Q: The target is acireductone dioxygenase, with this sequence: MKAYWYDNKPGDQREPHDSGRPVTVDYLASIGVQYYHFPSLESVNELAKERGYKNRDEIVVSPQAMGDVYEEKVKMFFNEHLHEDEEIRYIRDGEGYFDVRGQEDEWVRIKLAKDDLIILPAGIYHRFTTDDKNYVKAMRLFQEEPKWTPLNRGPDVDENSHRQSYLRTIQNKTVA

The starting minibinder is: GSSDLRKPLTEAEIREYIAAFKEVLAEARRRARGGEPDYQEFNEALQRYLKRKGRTRLLKLFRI

In silico complex, binder last:
């Protein structure tokens, strides 16, 4: 796993966009993002039991899986949004970028590859893209039946109760 | 949970999604008149289209 502040330069979203300013796992934890490296499915199953992830599936994002709509799908995944539940992704194969909003509303870019697991909290603004290899296979884990539709960032979503609860949670972590 | 969450979408289901995606995207592009479509409006239109067709299993493709 590699994390860094996004460079905010124009160019294809699938390029590294590495500002040269690294982000630590401890910083990710301070904004509610948890990271694990699990070489085995046994460790994933143990985490799922501990956290109550009762359901799972897999998704593949690639030109082969999505045909000629792949480029539009990658653009759509890159729209800044939140969900009202956790986003738990374990990378089975390939690689991709998860961007999350950190302090001062700046983008942190997180590169995930095989055996990387990330947990995004409900209410965090984020986006996803593949990199220039155009391929990721991810296991998705869920506590309950998921809500599939993203809530794209805007004035109404800024006031979403899960968004507000997230902001209160990270404020308390910086005090505690 | 549900064993339906563990079943991958079939090749036929993915093709069905792609066909719906293309149809709804063509309308979004017409409204954009050569610019970028409004992707939030497109997402909502595609969701409504799939729901009207009774194809809620395909909503799995809206989220990474």
């Amino acid at each position: 796993m590699k994390a860094y502040w996004y460079d905010n330069k124009p160019g294809d979203q699938r390029e590294p966009h590495d500002s040269g300013r690294p982000v630590t796992v401890d910083y990710l934890a301070s904004i509610g993002v948890q990271y694990y490296h699990f070489p085995s499915l046994e460790s994933v199953n143990e985490l799922a039991k501990e956290r109550g992830y009762k359901n799972r599936d897999e998704i593949v994002v690639s030109p082969q899986a999505m045909g000629d709509v792949y480029e539009e799908k990658v653009k759509m995944f890159f729209n800044e949004h939140l969900h009202e539940d956790e986003e738990i992704r374990y990378i089975r194969d390939g690689e991709g970028y998860f961007d999350v909003r950190g302090q001062e509303d700046e983008w942190v870019r997180i590169k995930l590859a095989k055996d990387d697991l990330i947990i995004l909290p409900a209410g965090i603004y984020h986006r996803f893209t593949t990199d220039d290899k155009n391929y990721v296979k991810a296991m998705r884990l869920f506590q309950e039946e998921p809500k599939w539709t993203p809530l794209n960032r805007g004035p109404d979503v800024d006031e979403n109760s899960h968004r507000q609860s997230y902001l209160r949670t990270i404020q308390n972590k910086t005090v505690a | 949970g549900s064993s339906d969450l563990r079943k991958p979408l079939t090749e036929a289901e993915i093709r069905e999604y792609i066909a719906a995606f293309k149809e709804v995207l063509a309308e979004a592009r017409r409204r954009a008149r050569g610019g970028e479509p409004d992707y939030q409006e497109f997402n909502e239109a595609l969701q409504r289209y799939l729901k009207r067709k009774g194809r809620t299993r395909l909503l799995k493709l809206f989220r990474i």

A: All structures and binding outcomes here are computed predictions, not measurements.

Q: The first trial changes the binder's R to L at position 6. This loop arginine only grazes target R56 and D57. What happens?

A: Computed binding stays about level, so the parent sequence stands. The leucine rests against target N55, D57 and F142 and makes a backbone hydrogen bond with R56, but these contacts bring no evident benefit.

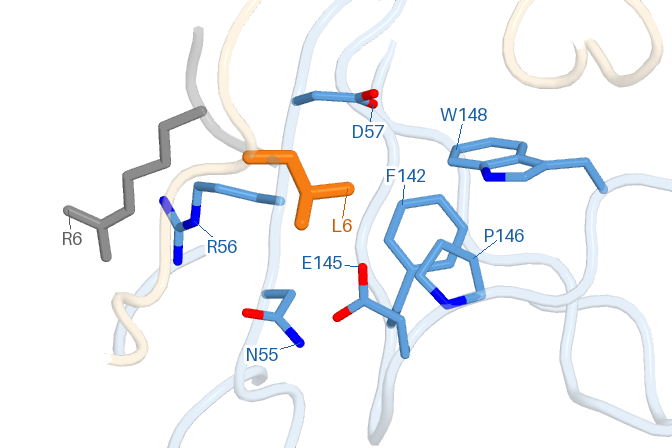
R to L at position 6, with the old side chain gray, the new one orange, and target residues including N55, D57 and F142 blue. Here and below, any dashes link polar atoms that lie close in one sampled model; the discussion ignores those that don't recur across predictions.

Q: What about N to Y at position 43? The asparagine, in helix 2, just brushes target M76, P150 and N152.

A: Computed binding goes up, and this becomes the parent sequence. The tyrosine lies against target M76, T149 and P150, so its ring probably fills space that the smaller asparagine leaves open.

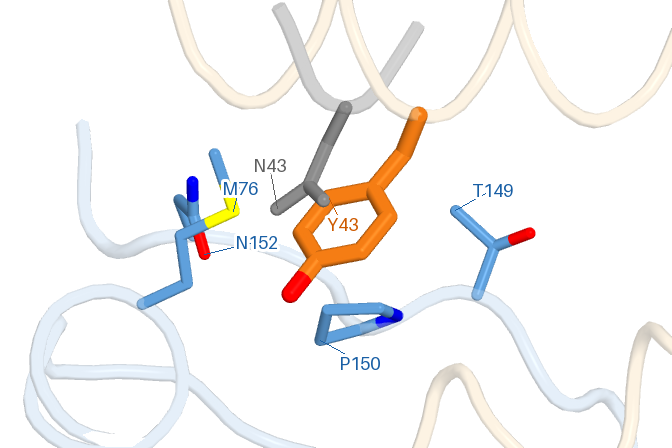
N to Y at position 43, with target M76, T149 and P150.

Q: Next come F to D at position 21 and L to F at position 25, in helix 1. F21 contacts target V69, E72, K73 and M76, while L25 touches E72.

A: Computed binding goes down. The aspartate keeps only its packing with target V69 and puts negative charge near E72, which loses its bonds to binder R29 and Y39. The new phenylalanine finds no stable partner. Lost packing and charge repulsion are plausible causes, though neither change is isolated.

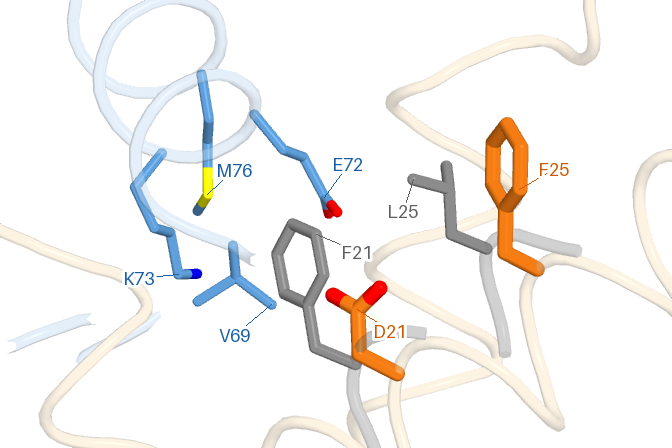
F to D at position 21 and L to F at position 25, with target V69, E72, K73 and M76.

Q: And L to R at position 25, again replacing the leucine beside target E72?

A: There is little difference in computed binding, and leucine stays. The arginine forms a salt bridge with target E72, but binder Y39 loses its hydrogen bond there and binder E36 loses its salt bridge to target K75. The gain and losses may cancel.

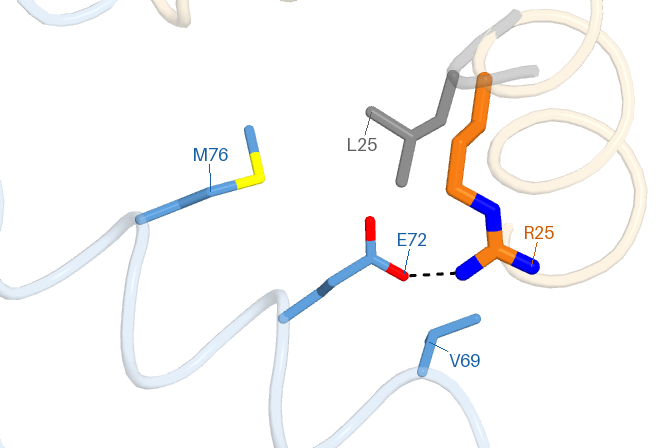
L to R at position 25, with target V69, E72 and M76.

Q: Take F to V at position 62 with R to K at position 63. F62, in helix 3, touches target W148 and T149. The loop residue R63 contacts target H83 and W148 and forms salt bridges with D85 and E87.

A: Computed binding goes down sharply. The valine makes a backbone hydrogen bond to target K73 but lacks the ring's packing. The lysine stays against target H83 and W148, without the salt bridges or arginine's hydrogen bond to H83. Either set of losses could be responsible.

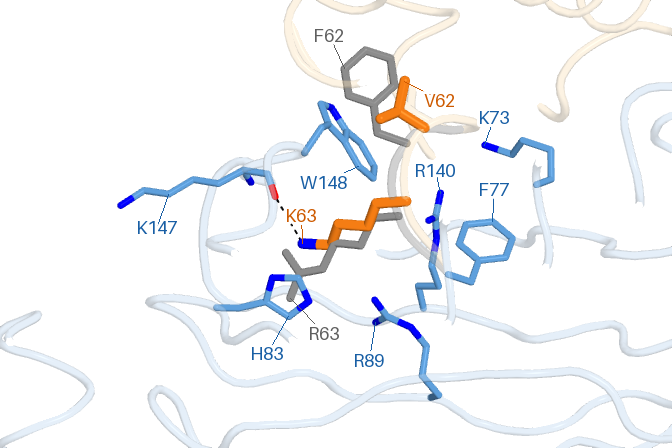
F to V at position 62 and R to K at position 63, with target K73, H83 and W148.

Q: How does F to K at position 42 fare? This helix 2 ring leans on target M76.

A: Computed binding holds steady, and the change is not kept. The lysine still reaches target M76 and adds a salt bridge to E72, although binder E36, Y39 and Q40 lose polar contacts. Its long carbon chain may partly stand in for the ring.

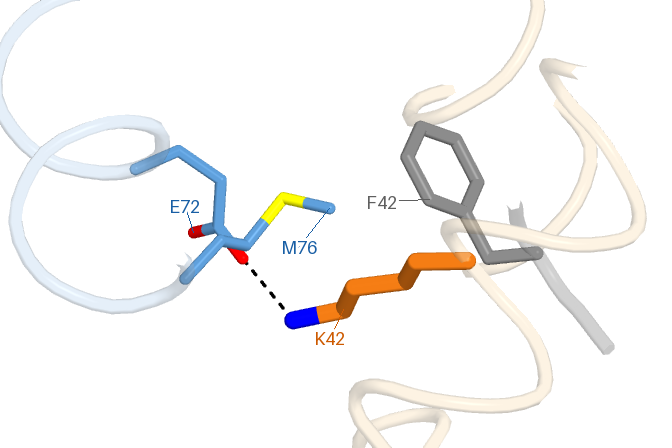
F to K at position 42, with target E72 and M76.

Q: Now R to H at position 6 and R to Q at position 63. R6 skims target N55 and R56, while R63 pairs with target D85 and E87 but sits near the positive R89.

A: The pair leaves computed binding about the same. The histidine hardly reaches the target. The glutamine stays against target H83 and W148 and hydrogen bonds to R89, so relief from repulsion may offset the missing salt bridges. Since those bridges seem dispensable, losing binder F62 becomes the likelier cause of the earlier sharp drop.

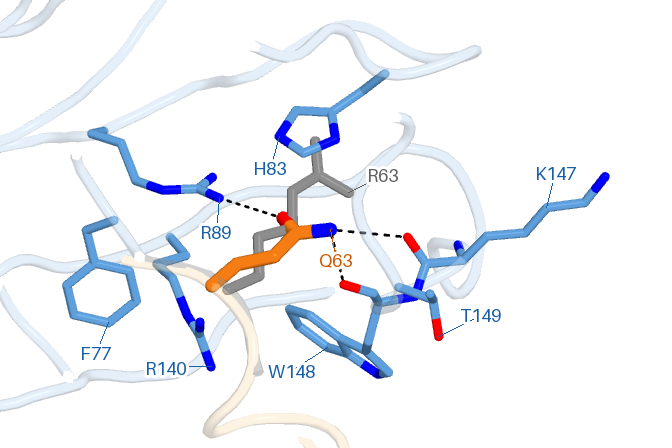
R to Q at position 63, with target H83, R89 and W148.

Q: What of I to V at position 18 and K to E at position 22, in helix 1? I18 touches target M66 and V69, and K22 touches V69 and forms a salt bridge with target D68.

A: With these changes, computed binding goes down. Both residues still meet target V69, but the shorter valine misses M66 and the glutamate faces the likewise negative D68. Each could contribute.

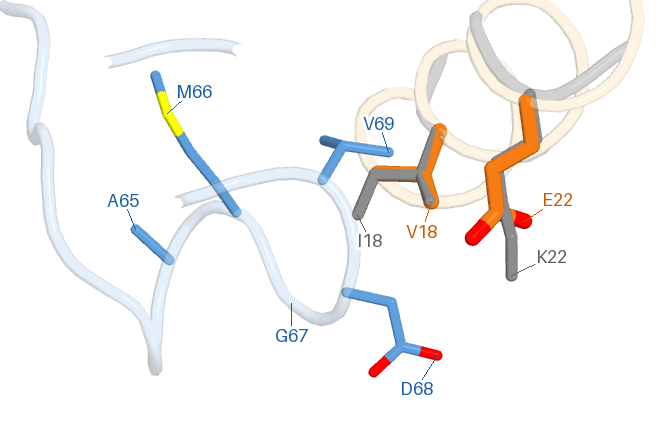
I to V at position 18 and K to E at position 22, with target M66, D68 and V69.

Q: Then F to R at position 21 and L to N at position 61? F21 lies along the target helix from V69 to M76. L61, in helix 3, touches target I59 and makes a backbone hydrogen bond to K73.

A: Computed binding goes down a long way. The binder cannot be placed reliably, so no new contacts can be described. Replacing two hydrophobic side chains with polar ones may remove support from both helices at once.

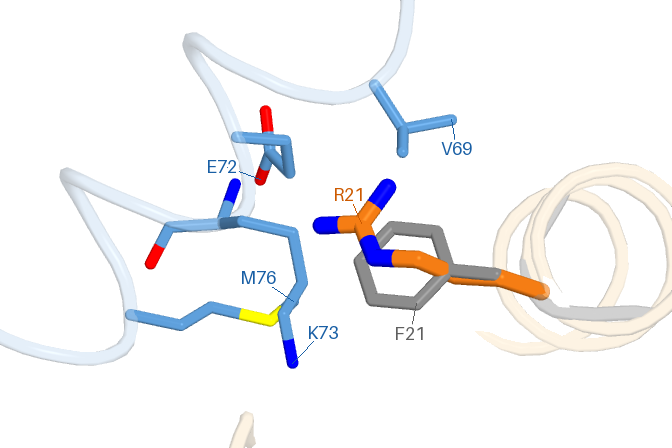
F to R at position 21, laid onto the parent's pose, with target V69, E72, K73 and M76.

Q: This trial combines L to M at position 25, E to R at position 44 and Q to E at position 47. L25 touches target E72. In helix 2, E44 has no consistent target partner and Q47 hydrogen bonds to target T149.

A: Computed binding goes up, and all three changes enter the parent sequence. The methionine and glutamate keep their predecessors' contacts, and the arginine makes no lasting one. The contacts do not explain the gain.

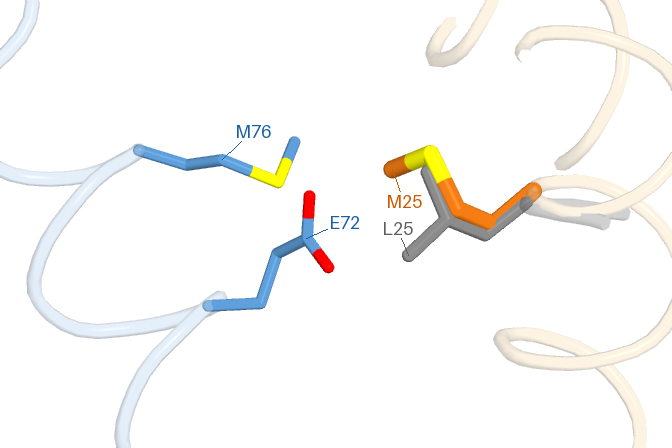
L to M at position 25, with target E72 and M76.

Q: What does K to H at position 60 do? This helix 3 lysine has a salt bridge to target D57, rests on W148 and bonds to R140 through its backbone.

A: Computed binding barely moves, so lysine stays. The histidine keeps target W148 and R140 but loses D57, while binder S3 gains contacts with target K54 through R56. The salt bridge appears to be replaceable.

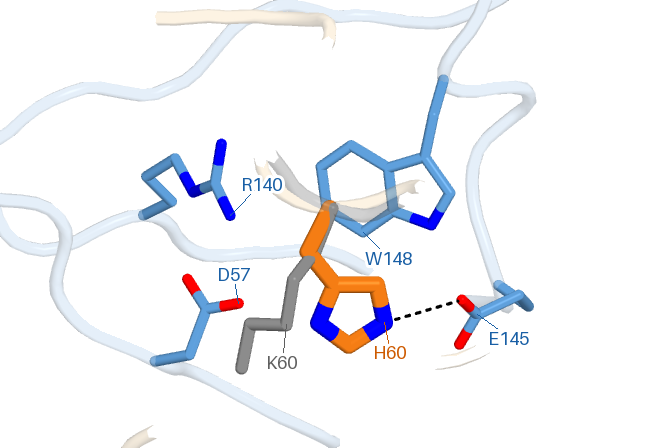
K to H at position 60, with target D57, R140 and W148.

Q: And S to Q at position 2, a loop serine in faint contact with target N55?

A: Computed binding is essentially unchanged, and serine stays. The longer glutamine settles against target N55, but this contact is perhaps too peripheral to matter.

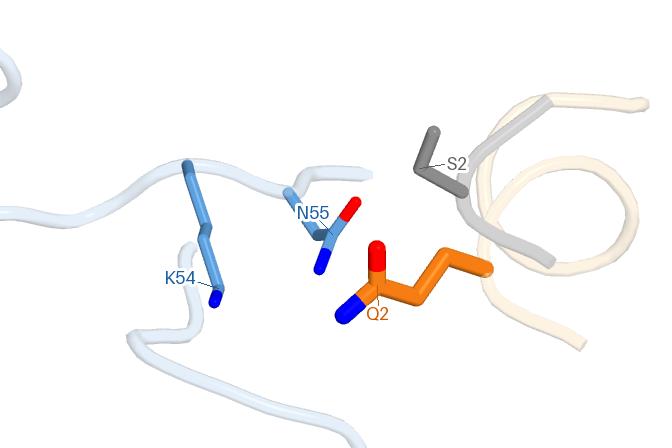
S to Q at position 2, with target K54 and N55.

Q: Consider R to N at position 6 with I to F at position 64. R6 lightly touches target R56 and D57. I64, at the binder's tail, sits among target F77, F98 and F128.

A: Here computed binding goes up, and both changes are carried forward. The asparagine hydrogen bonds to target N55 and the backbone of R56. The phenylalanine keeps the aromatic neighbors and also reaches target I59, V61, R89, V136 and A138. The new bonds, the fuller pocket or both could account for the gain.

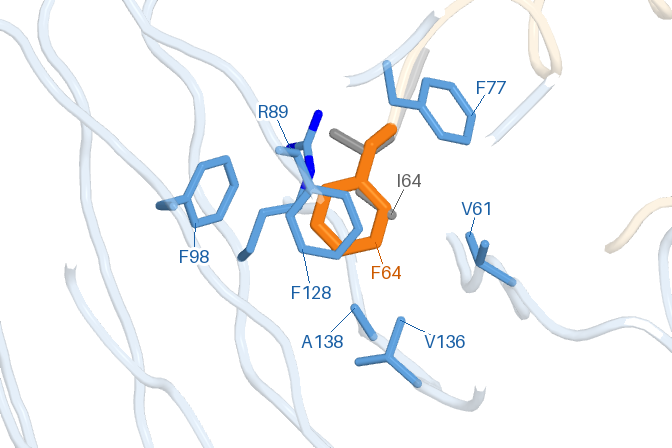
I to F at position 64, with target V61, F77, F98 and F128.

Q: What follows from F to P at position 64, replacing the ring in that largely hydrophobic pocket?

A: Computed binding remains about where it is, and phenylalanine stays. The proline touches only target F77 and F128, with a backbone hydrogen bond to R89. Filling the pocket therefore seems unnecessary, which hints that binder N6 contributes to the preceding gain.

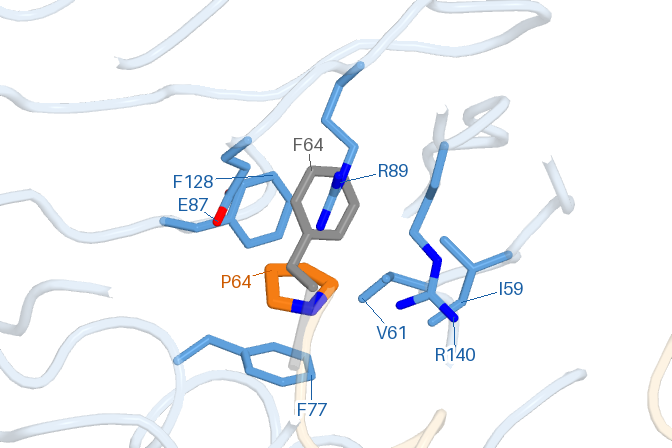
F to P at position 64, with target F77, R89 and F128.

Q: Next are F to M at position 42, Y to I at position 43 and R to D at position 63. Both rings touch target M76, and Y43 also meets target T149 and P150. R63 contacts target H83, D85, E87 and W148.

A: Together they make computed binding go down. Methionine and isoleucine both keep target M76, but the isoleucine misses T149 and P150. The aspartate gains a salt bridge to target R89, yet loses W148 and lies near the negative E87. Losing the helpful tyrosine is a likely factor, and the reversed charge may add to it.

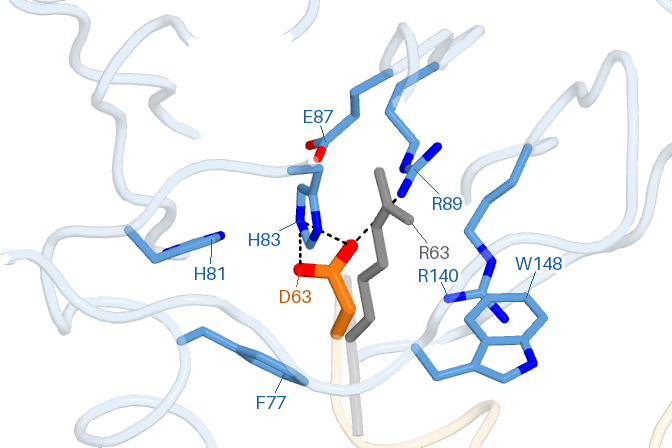
R to D at position 63, with target H83, E87 and R89.

Q: How about R to I at position 63 alone, replacing the arginine that bridges to target D85 and E87?

A: No real shift in computed binding follows, and arginine stays. The isoleucine nestles against target H83, W148 and P150 and keeps the backbone hydrogen bond to R140. As with glutamine, this suggests that positive charge is optional here.

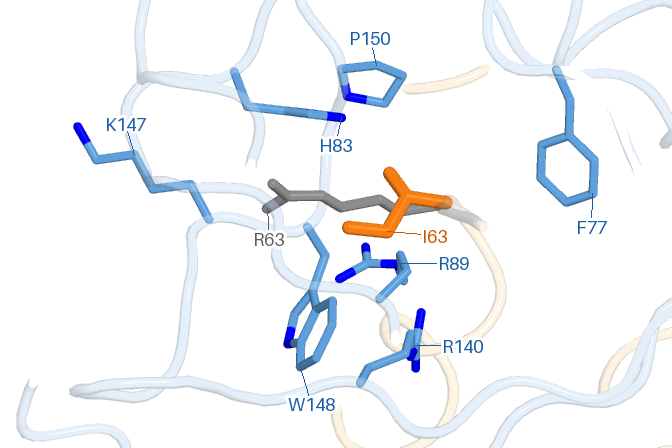
R to I at position 63, with target H83, W148 and P150.

Q: What about I to W at position 18, where the isoleucine meets target M66 and V69?

A: Computed binding goes down steeply. The binder adopts a different pose, with the tryptophan against target N55, P146 and W148. The bulky ring probably fits poorly at the original site.

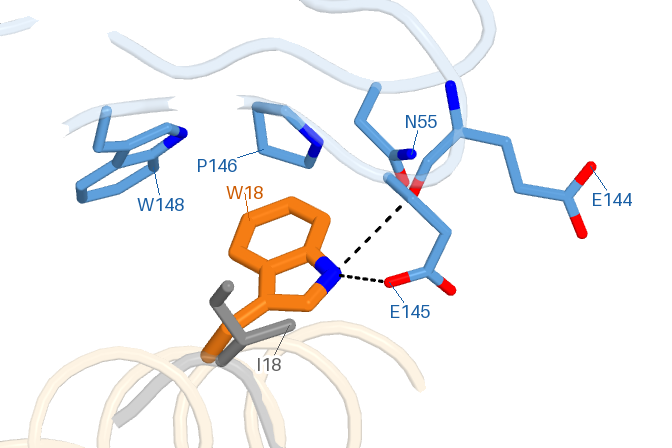
I to W at position 18, with the old binder laid onto the new pose near target N55, P146 and W148.

Q: And F to M at position 64, in the pocket lined by target V61, F77, F98 and F128?

A: Computed binding is much the same, so the parent sequence stands. The methionine keeps the aromatic contacts and the backbone hydrogen bonds to target R89 and R140. The pocket seems to accept several nonpolar shapes.

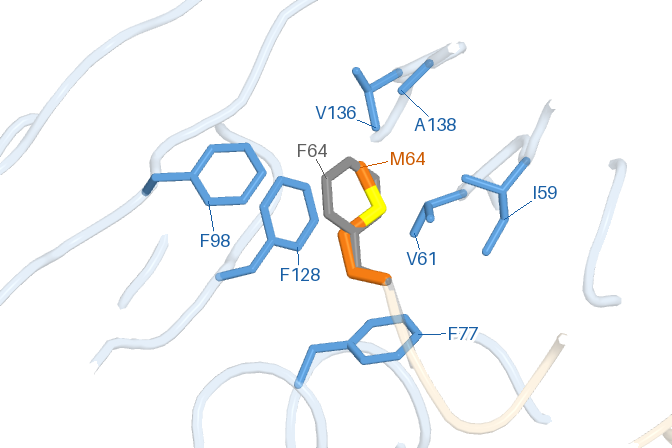
F to M at position 64, with target F77, F98 and F128.

Q: Which design comes out best overall?

A: It carries R to N at position 6, L to M at position 25, N to Y at position 43, E to R at position 44, Q to E at position 47 and I to F at position 64. Its computed binding is far above that of the start, and its interface is predicted with confidence. The sequence is: GSSDLNKPLTEAEIREYIAAFKEVMAEARRRARGGEPDYQEFYRALERYLKRKGRTRLLKLFRF

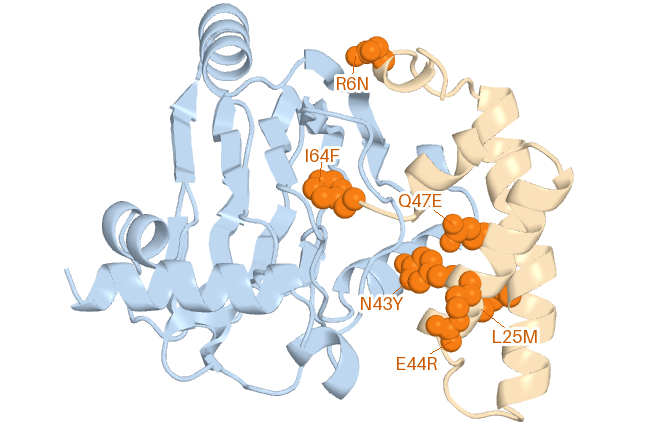
The whole final complex, with the target pale blue, the binder pale orange and side chains that differ from the start as orange spheres.

Q: What does this target want from a binder?

A: Along the target's stretch from M66 to M76, the predictions favor a medium-sized hydrophobic residue at binder position 18, an aromatic ring at 21 and a positive charge at 22, facing target D68. Tyrosine at binder position 43, spanning target M76, T149 and P150, is the only gain traced to a single change.

In helix 3, they favor keeping binder L61 against target I59 and binder F62 against target W148. A small hydrogen-bonding residue at position 6 may also help. The evidence for these, as for positions 21 and 22, comes from combined changes. The binder's tail bonds through its backbone to target R89 and R140 and is more forgiving: arginine, glutamine or isoleucine serves at 63, and phenylalanine, methionine or proline at 64.

The predictions argue against tryptophan at 18, acidic residues facing target D68 or E72, and combinations that remove the binder's rings at 21, 43 or 62. Adding a salt bridge to target E72 from position 25 or 42 brings no predicted gain.